Scientist: The target is a chromosome segregation ATPase from Gammaproteobacteria, possibly just one domain of it. The site is a largely helical surface mixing charged and hydrophobic side chains.

The target sequence is: MTEKEVSEALFNLRKEIEQLSSADSETRVRLETLLADLERQLEASEDEHQLHLIEDLKEAISQFEVEHPRITGILNELMVALSNLGI

The starting antibody Fv, numbered sequentially along each chain, is: VH: QVQLVQSGAEVKKPGSSVKVSCKASGGKFLLLAFSWVRQAPGQGLEYLGWIFAFNGETKYNEKFKGRVTITADKSTSTAYMELSSLRSEDTAVYYCARSFPVGRYNGGSLPYWGQGTMVTVSS VL: DVVMTQSPLSLPVTLGQPASISCRSSQSVLYYDIFSFLYWFQQRPGQSPRRLIYKASNRSSGVPDRFSGSGSGTDFTLKISRVEAEDVGVYYCMQSLQFPHTFGQGTKLEIK

Co-folded model of the target and the binder:
């Protein structure tokens, strides 16, 4: 269940990133960097958790809250789902 | 420790099919994309396609045009690659590799590889 | 398909000396101005490939710091600062920006 929630949030986030305009270049860079950090942490160790990932998600939510409400909704869902996996 | 364990070597006749399995260790099976790559004897690496375990979405290298089918079984944490209408030039080691599907084009970093499955096609 | 061209294809090196492998793509593999989706793999004799470098310049976990990657867009280099006996094998670059993902022809590194 929780793996499905993470996978769904990542799929939806990818779709939102693809819909960003060229004017949203800062948002794209921030989100792609977050996804790269998530990939790295999940690839490197099944034992290692997420020291900075949750805080990075909180910062991104705060940064985009006004101008990108759908993205911040997805980021919040991702943060909750990762926490439930123990990440 | 992330590990991918593949099924054993196979010898096949031309025109038949082969199905290679790739069992993943770990509790994050649904977060994974599984890639299949082959290597003919003394040759380089050739990408076949991928599957996203969460939703079963696949993409195939058009070079293999309908001969490759990639599937996943959540209950056994196993991905499969089936190659049909085998020819002698399909003789190769077939590798599975996992990736995390967060990249723009199907998560192609390939940090972990299976041990390989030798498939020999001979008359 | 994006064609990945490696040079040299055969690389005899004296132990302790540097080695350098070039990889050139037929199209840019730079995603916006963020990452080049360019990877380096090592395949020791009789073994599966092992990822050395991801996104052009990042060493994978457990890879010795004598390995480094550089470049962006279309021209990439893998360097080994001091070649050791365990470095024998074939080295491949791969791009993953465009599907199908494609590999270079491989560079066979040997100790002379």
């Amino acid at each position: 269940m929780t793996e499905k929630e993470v996978s769904e949030a990542l799929f939806n986030l990818r779709k939102e990133i693809e819909q960003l305009s060229s004017a949203d270049s800062e948002t794209r860079v921030r989100l792609e960097t977050l996804l790269a950090d998530l990939e790295r942490q999940l690839e490197a160790s099944e034992d290692e958790h997420q020291l900075h990932l949750i805080e990075d998600l909180k910062e991104a939510i705060s940064q985009f809250e006004v101008e990108h409400p759908r993205i911040t909704g997805i980021l919040n869902e991702l943060m909750v789902a990762l926490s439930n996996l123990g990440i | 420790q992330v590990q991918l364990v593949q099924s054993g070597a196979e010898v096949k006749k031309p025109g038949s099919s082969v199905k290679v399995s790739c069992k993943a260790s770990g509790g994050k099976f649904l977060l994974l994309a599984f890639s299949w790559v082959r290597q003919a004897p003394g040759q380089g690496l050739e990408y076949l396609g991928w599957i996203f375990a969460f939703n079963g979405e696949t993409k195939y290298n058009e070079k293999f045009k309908g001969r490759v089918t990639i599937t996943a079984d959540k209950s056994t944490s196993t991905a499969y690659m089936e190659l049909s209408s085998l020819r002698s030039e399909d003789t190769a080691v077939y590798y599975c590799a996992r990736s995390f599907p967060v990249g723009r084009y199907n998560g192609g970093s390939l940090p972990y590889w299976g041990q390989g499955t030798m498939v020999t096609v001979s008359s | 398909d994006v064609v990945m061209t490696q040079s040299p294809l055969s690389l005899p090196v004296t132990l302790g000396q540097p080695a350098s492998i070039s990889c050139r793509s037929s199209q840019s593999v730079l995603y916006y101005d963020i990452f080049s989706f360019l990877y380096w793999f090592q395949q020791r004799p009789g073994q599966s490939p092992r990822r050395l470098i991801y996104k052009a310049s990042n060493r994978s976990s457990g890879v010795p710091d004598r390995f480094s990657g550089s470049g962006s867009g279309t021209d990439f280099t893998l360097k080994i600062s001091r070649v050791e006996a365990e470095d024998v094998g074939v080295y491949y670059c791969m791009q993953s920006l465009q599907f199908p993902h494609t590999f270079g022809q491989g560079t066979k590194l040997e100790i002379k």

Colleague: All the structures and binding outcomes here come from computed models, not measurements.

Scientist: What does heavy-chain F100V, in CDR-H3, do to affinity?

Colleague: It lowers predicted affinity. Phe100 rests against the target's Leu10, Leu38, Glu39 and Leu42, while the valine design has no reliable pose. In this sequence context, losing the ring seems costly. The starting design remains the baseline.

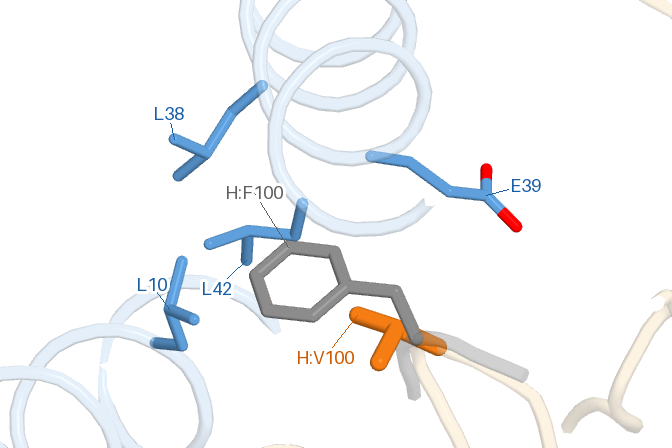
Heavy-chain F100V, with the old side chain gray, the new one orange, and target Leu10, Leu38, Glu39 and Leu42 blue. In every panel, a dashed line is a polar contact in that particular model; only those that persist from model to model count as bonds in the text.

Scientist: Would light-chain Y31F, in CDR-L1, be a gain or a loss?

Colleague: A large predicted loss. Tyr31 lies against target Glu32 and hydrogen-bonds to it. Phenylalanine lacks only the hydroxyl, yet the binder's placement becomes uncertain, suggesting that this bond matters. Tyrosine stays.

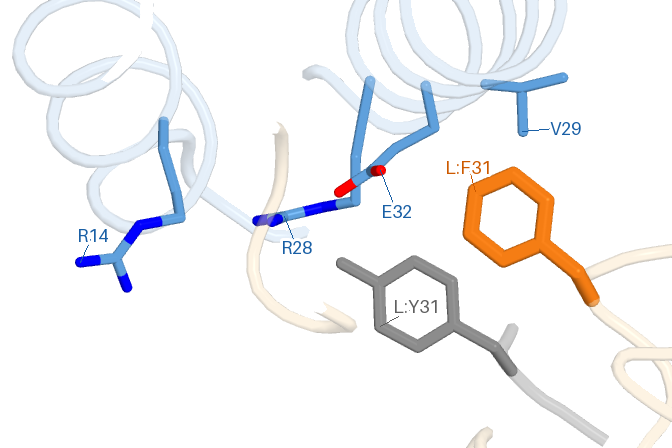
Light-chain Y31F with target Arg14, Arg28, Val29 and Glu32.

Scientist: Does heavy-chain L32Y, in CDR-H1, hurt or help?

Colleague: It helps predicted binding and joins the baseline. Leucine makes no consistent contact, whereas tyrosine just reaches target Leu42. Its extra length may be useful, though so light a touch explains little, and heavy-chain Leu31 loses contact with target Ser7.

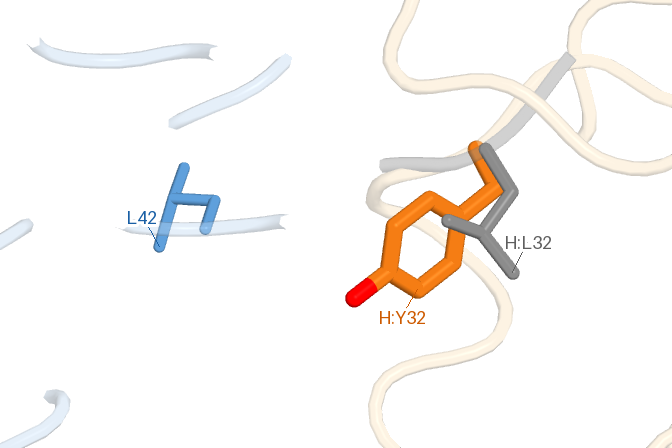
Heavy-chain L32Y with target Leu42.

Scientist: Should heavy-chain F54K, in CDR-H2, be avoided?

Colleague: Yes, predicted binding drops sharply. Phe54 covers target Lys4, Ser7 and Glu8, and the lysine design cannot be placed reliably. A flexible, charged chain is probably a poor replacement for that broad ring, so Phe54 stays.

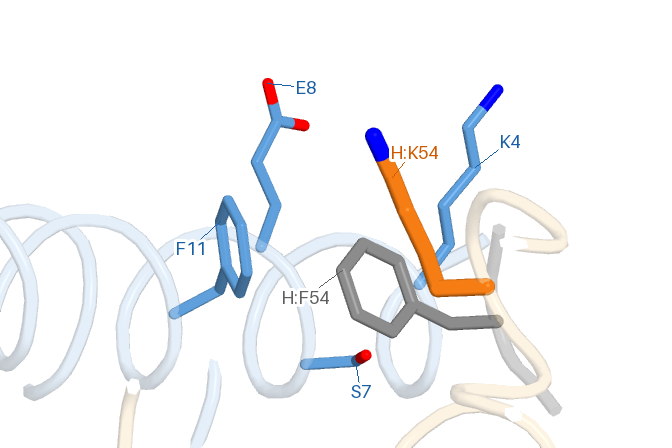
Heavy-chain F54K with target Lys4, Ser7, Glu8 and Phe11.

Scientist: Is the binder worse than the baseline after heavy-chain L31Y, in CDR-H1?

Colleague: Yes, it is predicted to bind far worse. Leu31 fits against target Glu3 and Val6, while tyrosine yields no dependable pose. The ring may be too bulky here, and leucine is retained.

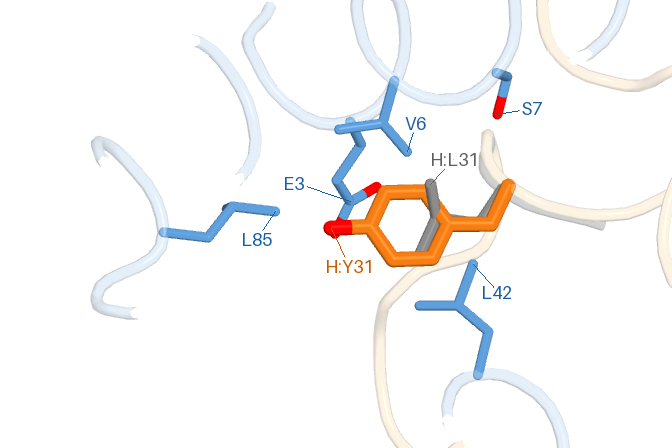
Heavy-chain L31Y with target Glu3, Val6, Ser7, Leu42 and Leu85.

Scientist: What happens to affinity when heavy-chain G103E enters CDR-H3?

Colleague: Predicted affinity holds steady. Glycine and glutamate both only graze target Arg14. No salt bridge appears despite the opposite charges, which may be why nothing is gained. The baseline keeps glycine.

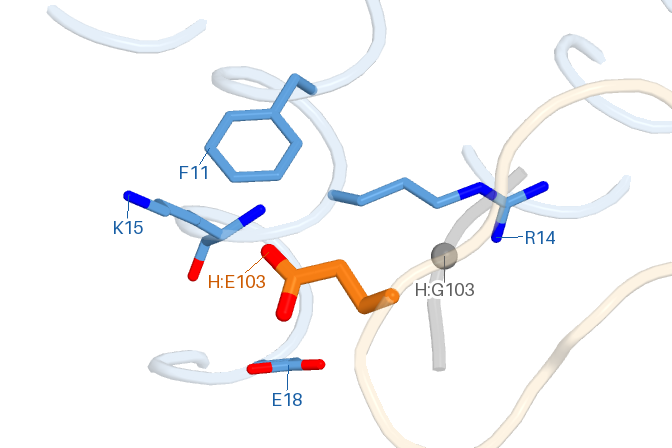
Heavy-chain G103E, with the old binder overlaid on the new pose, beside target Phe11, Arg14, Lys15 and Glu18.

Scientist: What does heavy-chain L30Y, in CDR-H1, do to affinity?

Colleague: It greatly lowers computed affinity. Leu30 leans on target Glu3 and makes backbone hydrogen bonds to Glu3 and Ser7. Tyrosine keeps only the Ser7 bond. Heavy-chain Leu31 also loses target Glu3, and heavy-chain Val102 loses target Glu39, so the larger ring may shift the wider interface. Leucine stays.

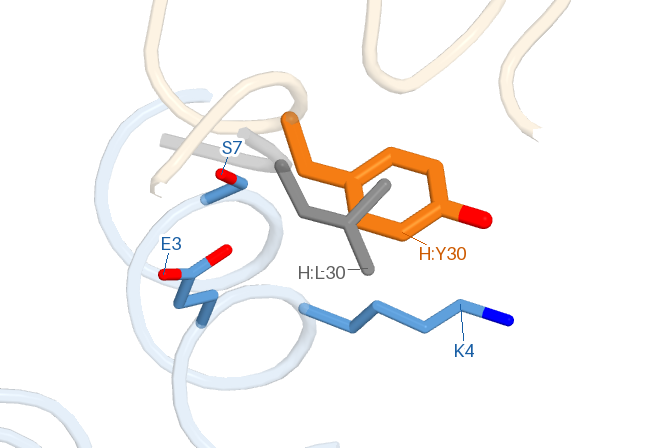
Heavy-chain L30Y with target Glu3, Lys4 and Ser7.

Scientist: Would light-chain Y32E, in CDR-L1, be a gain or a loss?

Colleague: A predicted loss, so it is set aside. Both residues contact target Arg28, but glutamate forms no salt bridge. Tyrosine's flat ring probably gives the arginine a better surface to lie against.

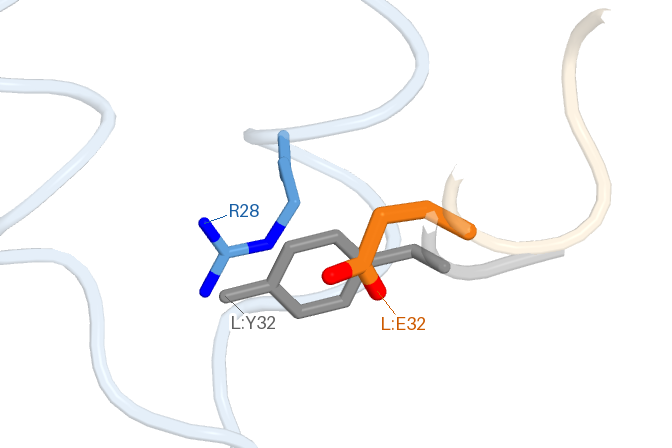
Light-chain Y32E with target Arg28.

Scientist: Tell me whether heavy-chain N55G, in CDR-H2, hurts or helps.

Colleague: It hurts modelled binding badly. Asparagine's faint contact with target Phe11 disappears, as does heavy-chain Lys28's contact with target Glu3. Those changes hardly explain so large an effect, though glycine might loosen the loop. Asparagine remains.

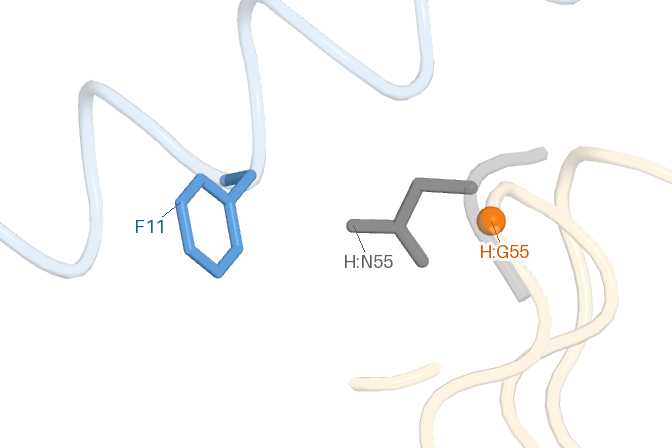
Heavy-chain N55G with target Phe11.

Scientist: Should heavy-chain F52L, in CDR-H2, be avoided?

Colleague: No, it boosts predicted binding. Both side chains sit against target Phe11, so the contacts don't explain the gain. The smaller leucine may fit more comfortably beside that ring. The baseline now carries heavy-chain L32Y and F52L.

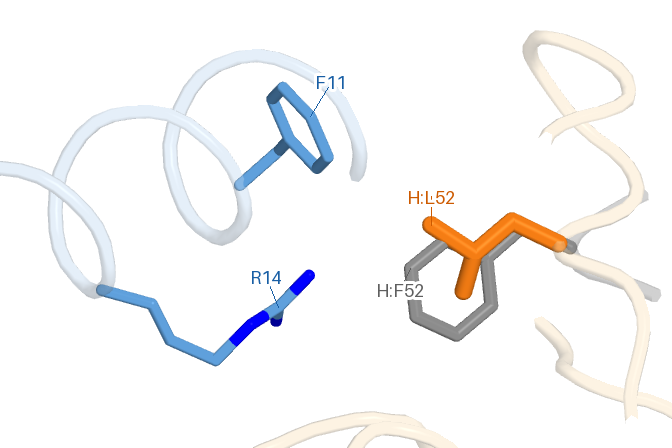
Heavy-chain F52L with target Phe11 and Arg14.

Scientist: Is the binder worse than this baseline after heavy-chain F54Q?

Colleague: Yes, its expected binding is far weaker. Phe54 now spans target Ser7, Glu8 and Phe11, and glutamine leaves the pose unresolved. Like lysine, it presumably cannot replace the ring's hydrophobic surface. The baseline stands.

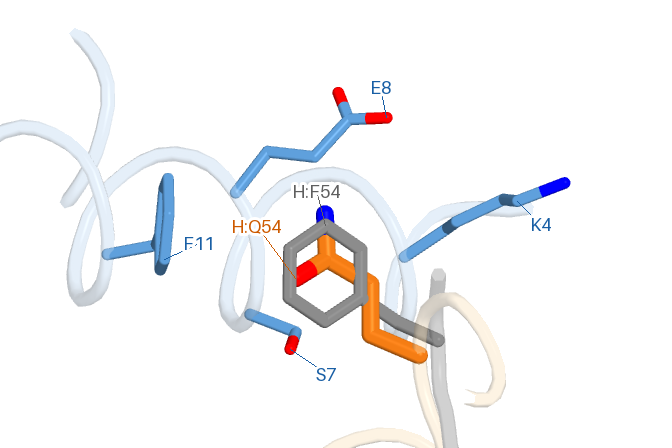
Heavy-chain F54Q with target Lys4, Ser7, Glu8 and Phe11.

Scientist: What happens to affinity when heavy-chain F100V is introduced into the current baseline?

Colleague: Predicted affinity rises, and valine is carried forward. It gives up phenylalanine's contacts with target Leu10 and Leu38, keeps Glu39 and Leu42, and adds Glu43. The same substitution is unfavorable in the starting design, which differs only by lacking heavy-chain L32Y and F52L. Either or both may let the loop settle differently, but their roles cannot be separated.

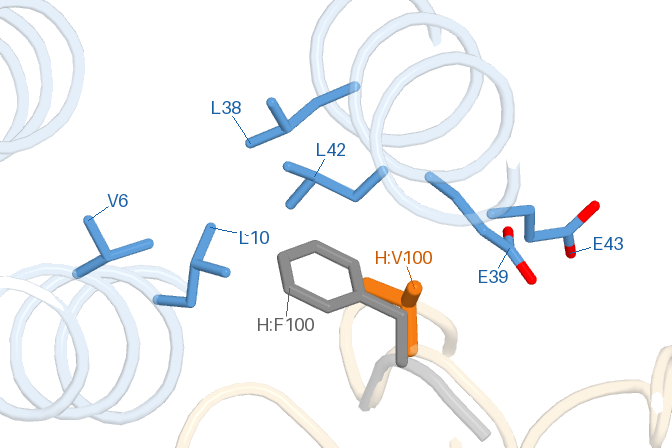
Heavy-chain F100V with target Leu10, Leu38, Glu39, Leu42 and Glu43.

Scientist: What does light-chain I34Y, in CDR-L1, do to affinity?

Colleague: It lowers modelled affinity. Ile34 nestles against target Arg28, Val29 and Glu32. Tyrosine adds a hydrogen bond to the backbone of target Ser25 but loses Glu32, and light-chain Phe35 loses target Ala36. The new bond apparently does not repay the lost packing, so isoleucine stays.

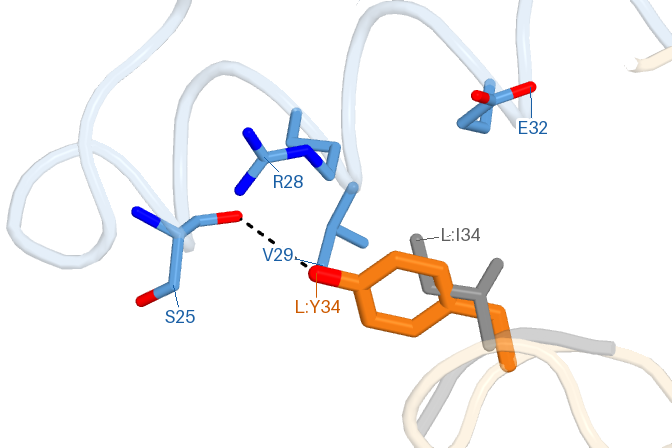
Light-chain I34Y with target Ser25, Arg28, Val29 and Glu32.

Scientist: Would heavy-chain F54T be a gain or a loss?

Colleague: A predicted loss. Of the ring's target partners, Ser7, Glu8 and Phe11, threonine keeps only Ser7. Heavy-chain Leu52 and Glu57 also lose target Phe11, and heavy-chain Leu30 loses its backbone bond to target Ser7, although heavy-chain Tyr112 gains packing against target Glu43. Phe54 seems to support the surrounding contacts, and it stays.

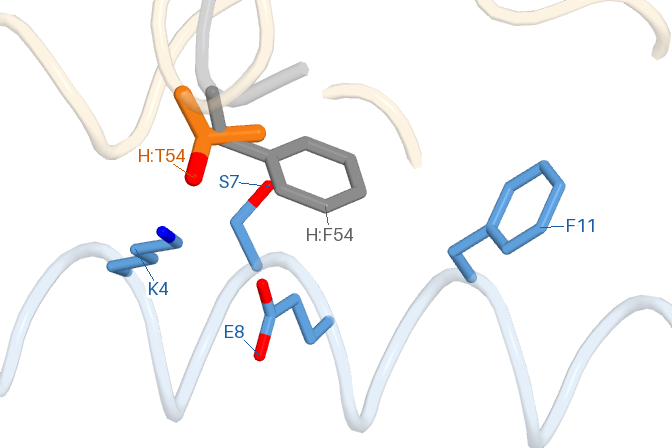
Heavy-chain F54T with target Lys4, Ser7, Glu8 and Phe11.

Scientist: Does light-chain Y54Q, in the framework, hurt or help?

Colleague: Neither, by the prediction. Tyrosine skims target Arg40, while glutamine brushes target Glu43. Trading one marginal contact for another seems to matter little, and the baseline is unchanged.

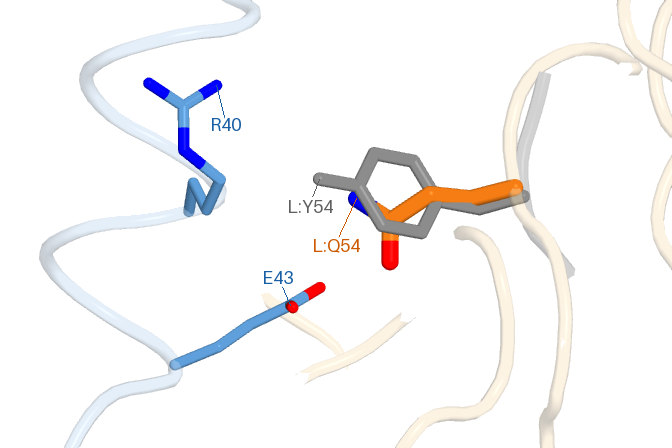
Light-chain Y54Q with target Arg40 and Glu43.

Scientist: Should light-chain Y54D be avoided?

Colleague: Not necessarily, as it is predicted to be neutral. Aspartate turns the slight contact with target Arg40 into a salt bridge, but also sits near target Glu39. Attraction and repulsion may cancel. It is not carried forward.

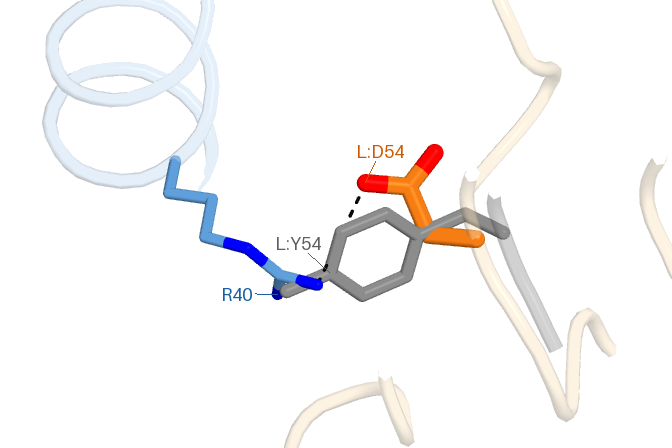
Light-chain Y54D with target Arg40.

Scientist: Is the binder worse than the baseline after light-chain Y54W?

Colleague: No, it is expected to bind about the same. Tryptophan lies more fully against target Arg40 than tyrosine does, but this position appears to contribute little. Tyrosine stays.

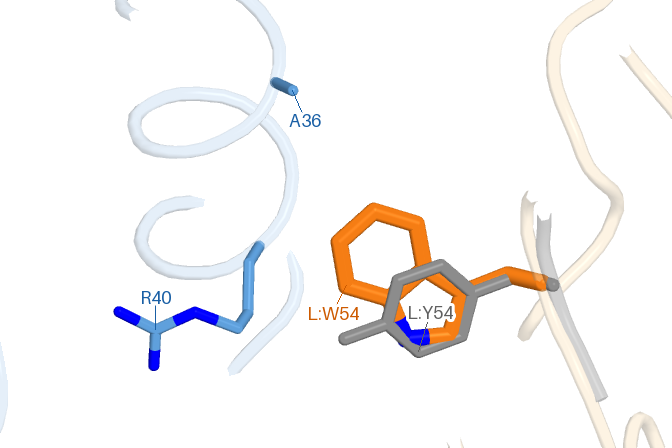
Light-chain Y54W with target Ala36 and Arg40.

Scientist: Which design ranks best overall?

Colleague: The one with heavy-chain L32Y, F52L and F100V. It is predicted to bind far better than the start, with a confidently modelled interface.

Its sequence is: VH: QVQLVQSGAEVKKPGSSVKVSCKASGGKFLLYAFSWVRQAPGQGLEYLGWILAFNGETKYNEKFKGRVTITADKSTSTAYMELSSLRSEDTAVYYCARSVPVGRYNGGSLPYWGQGTMVTVSS VL: DVVMTQSPLSLPVTLGQPASISCRSSQSVLYYDIFSFLYWFQQRPGQSPRRLIYKASNRSSGVPDRFSGSGSGTDFTLKISRVEAEDVGVYYCMQSLQFPHTFGQGTKLEIK

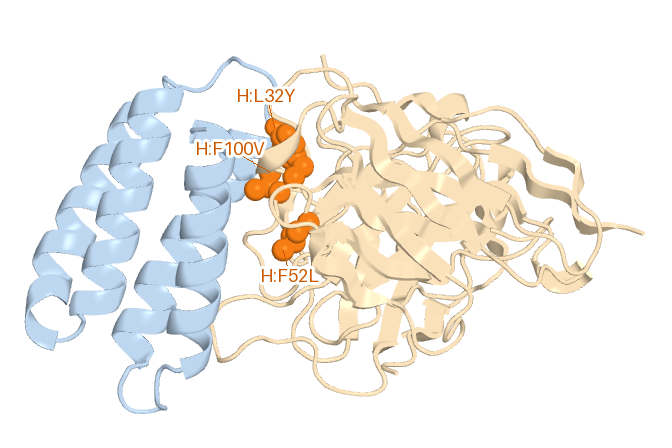
The whole final complex, with the target pale blue, the binder pale orange, and side chains that differ from the start as orange spheres.

Scientist: So what does this target want from a binder?

Colleague: Around target Ser7 and Phe11, the predictions favor hydrophobic packing from an aromatic heavy-chain Phe54 and a smaller Leu52, with Asn55 kept in that loop. Near the target's N-terminus, they favor leucine over tyrosine at heavy-chain positions 30 and 31. Beside target Leu42, they favor heavy-chain Tyr32, which hydrogen-bonds to its backbone in the final model. Compact heavy-chain Val100 is favored there too, but only in the design already carrying L32Y and F52L.

Around target Arg28 and Glu32, they favor light-chain Tyr31 with its hydroxyl, an aromatic Tyr32 and a branched Ile34. Target Glu39 and Glu43 form salt bridges with light-chain Lys55 and Arg51 respectively, and hydrogen bonds with heavy-chain Ser109, though no substitution tests these. Light-chain position 54 tolerates varied chemistry.

The predictions argue against polar replacements for heavy-chain Phe54, glycine at heavy-chain position 55, and giving up existing packing for an extra hydrogen bond or a nearby opposite charge.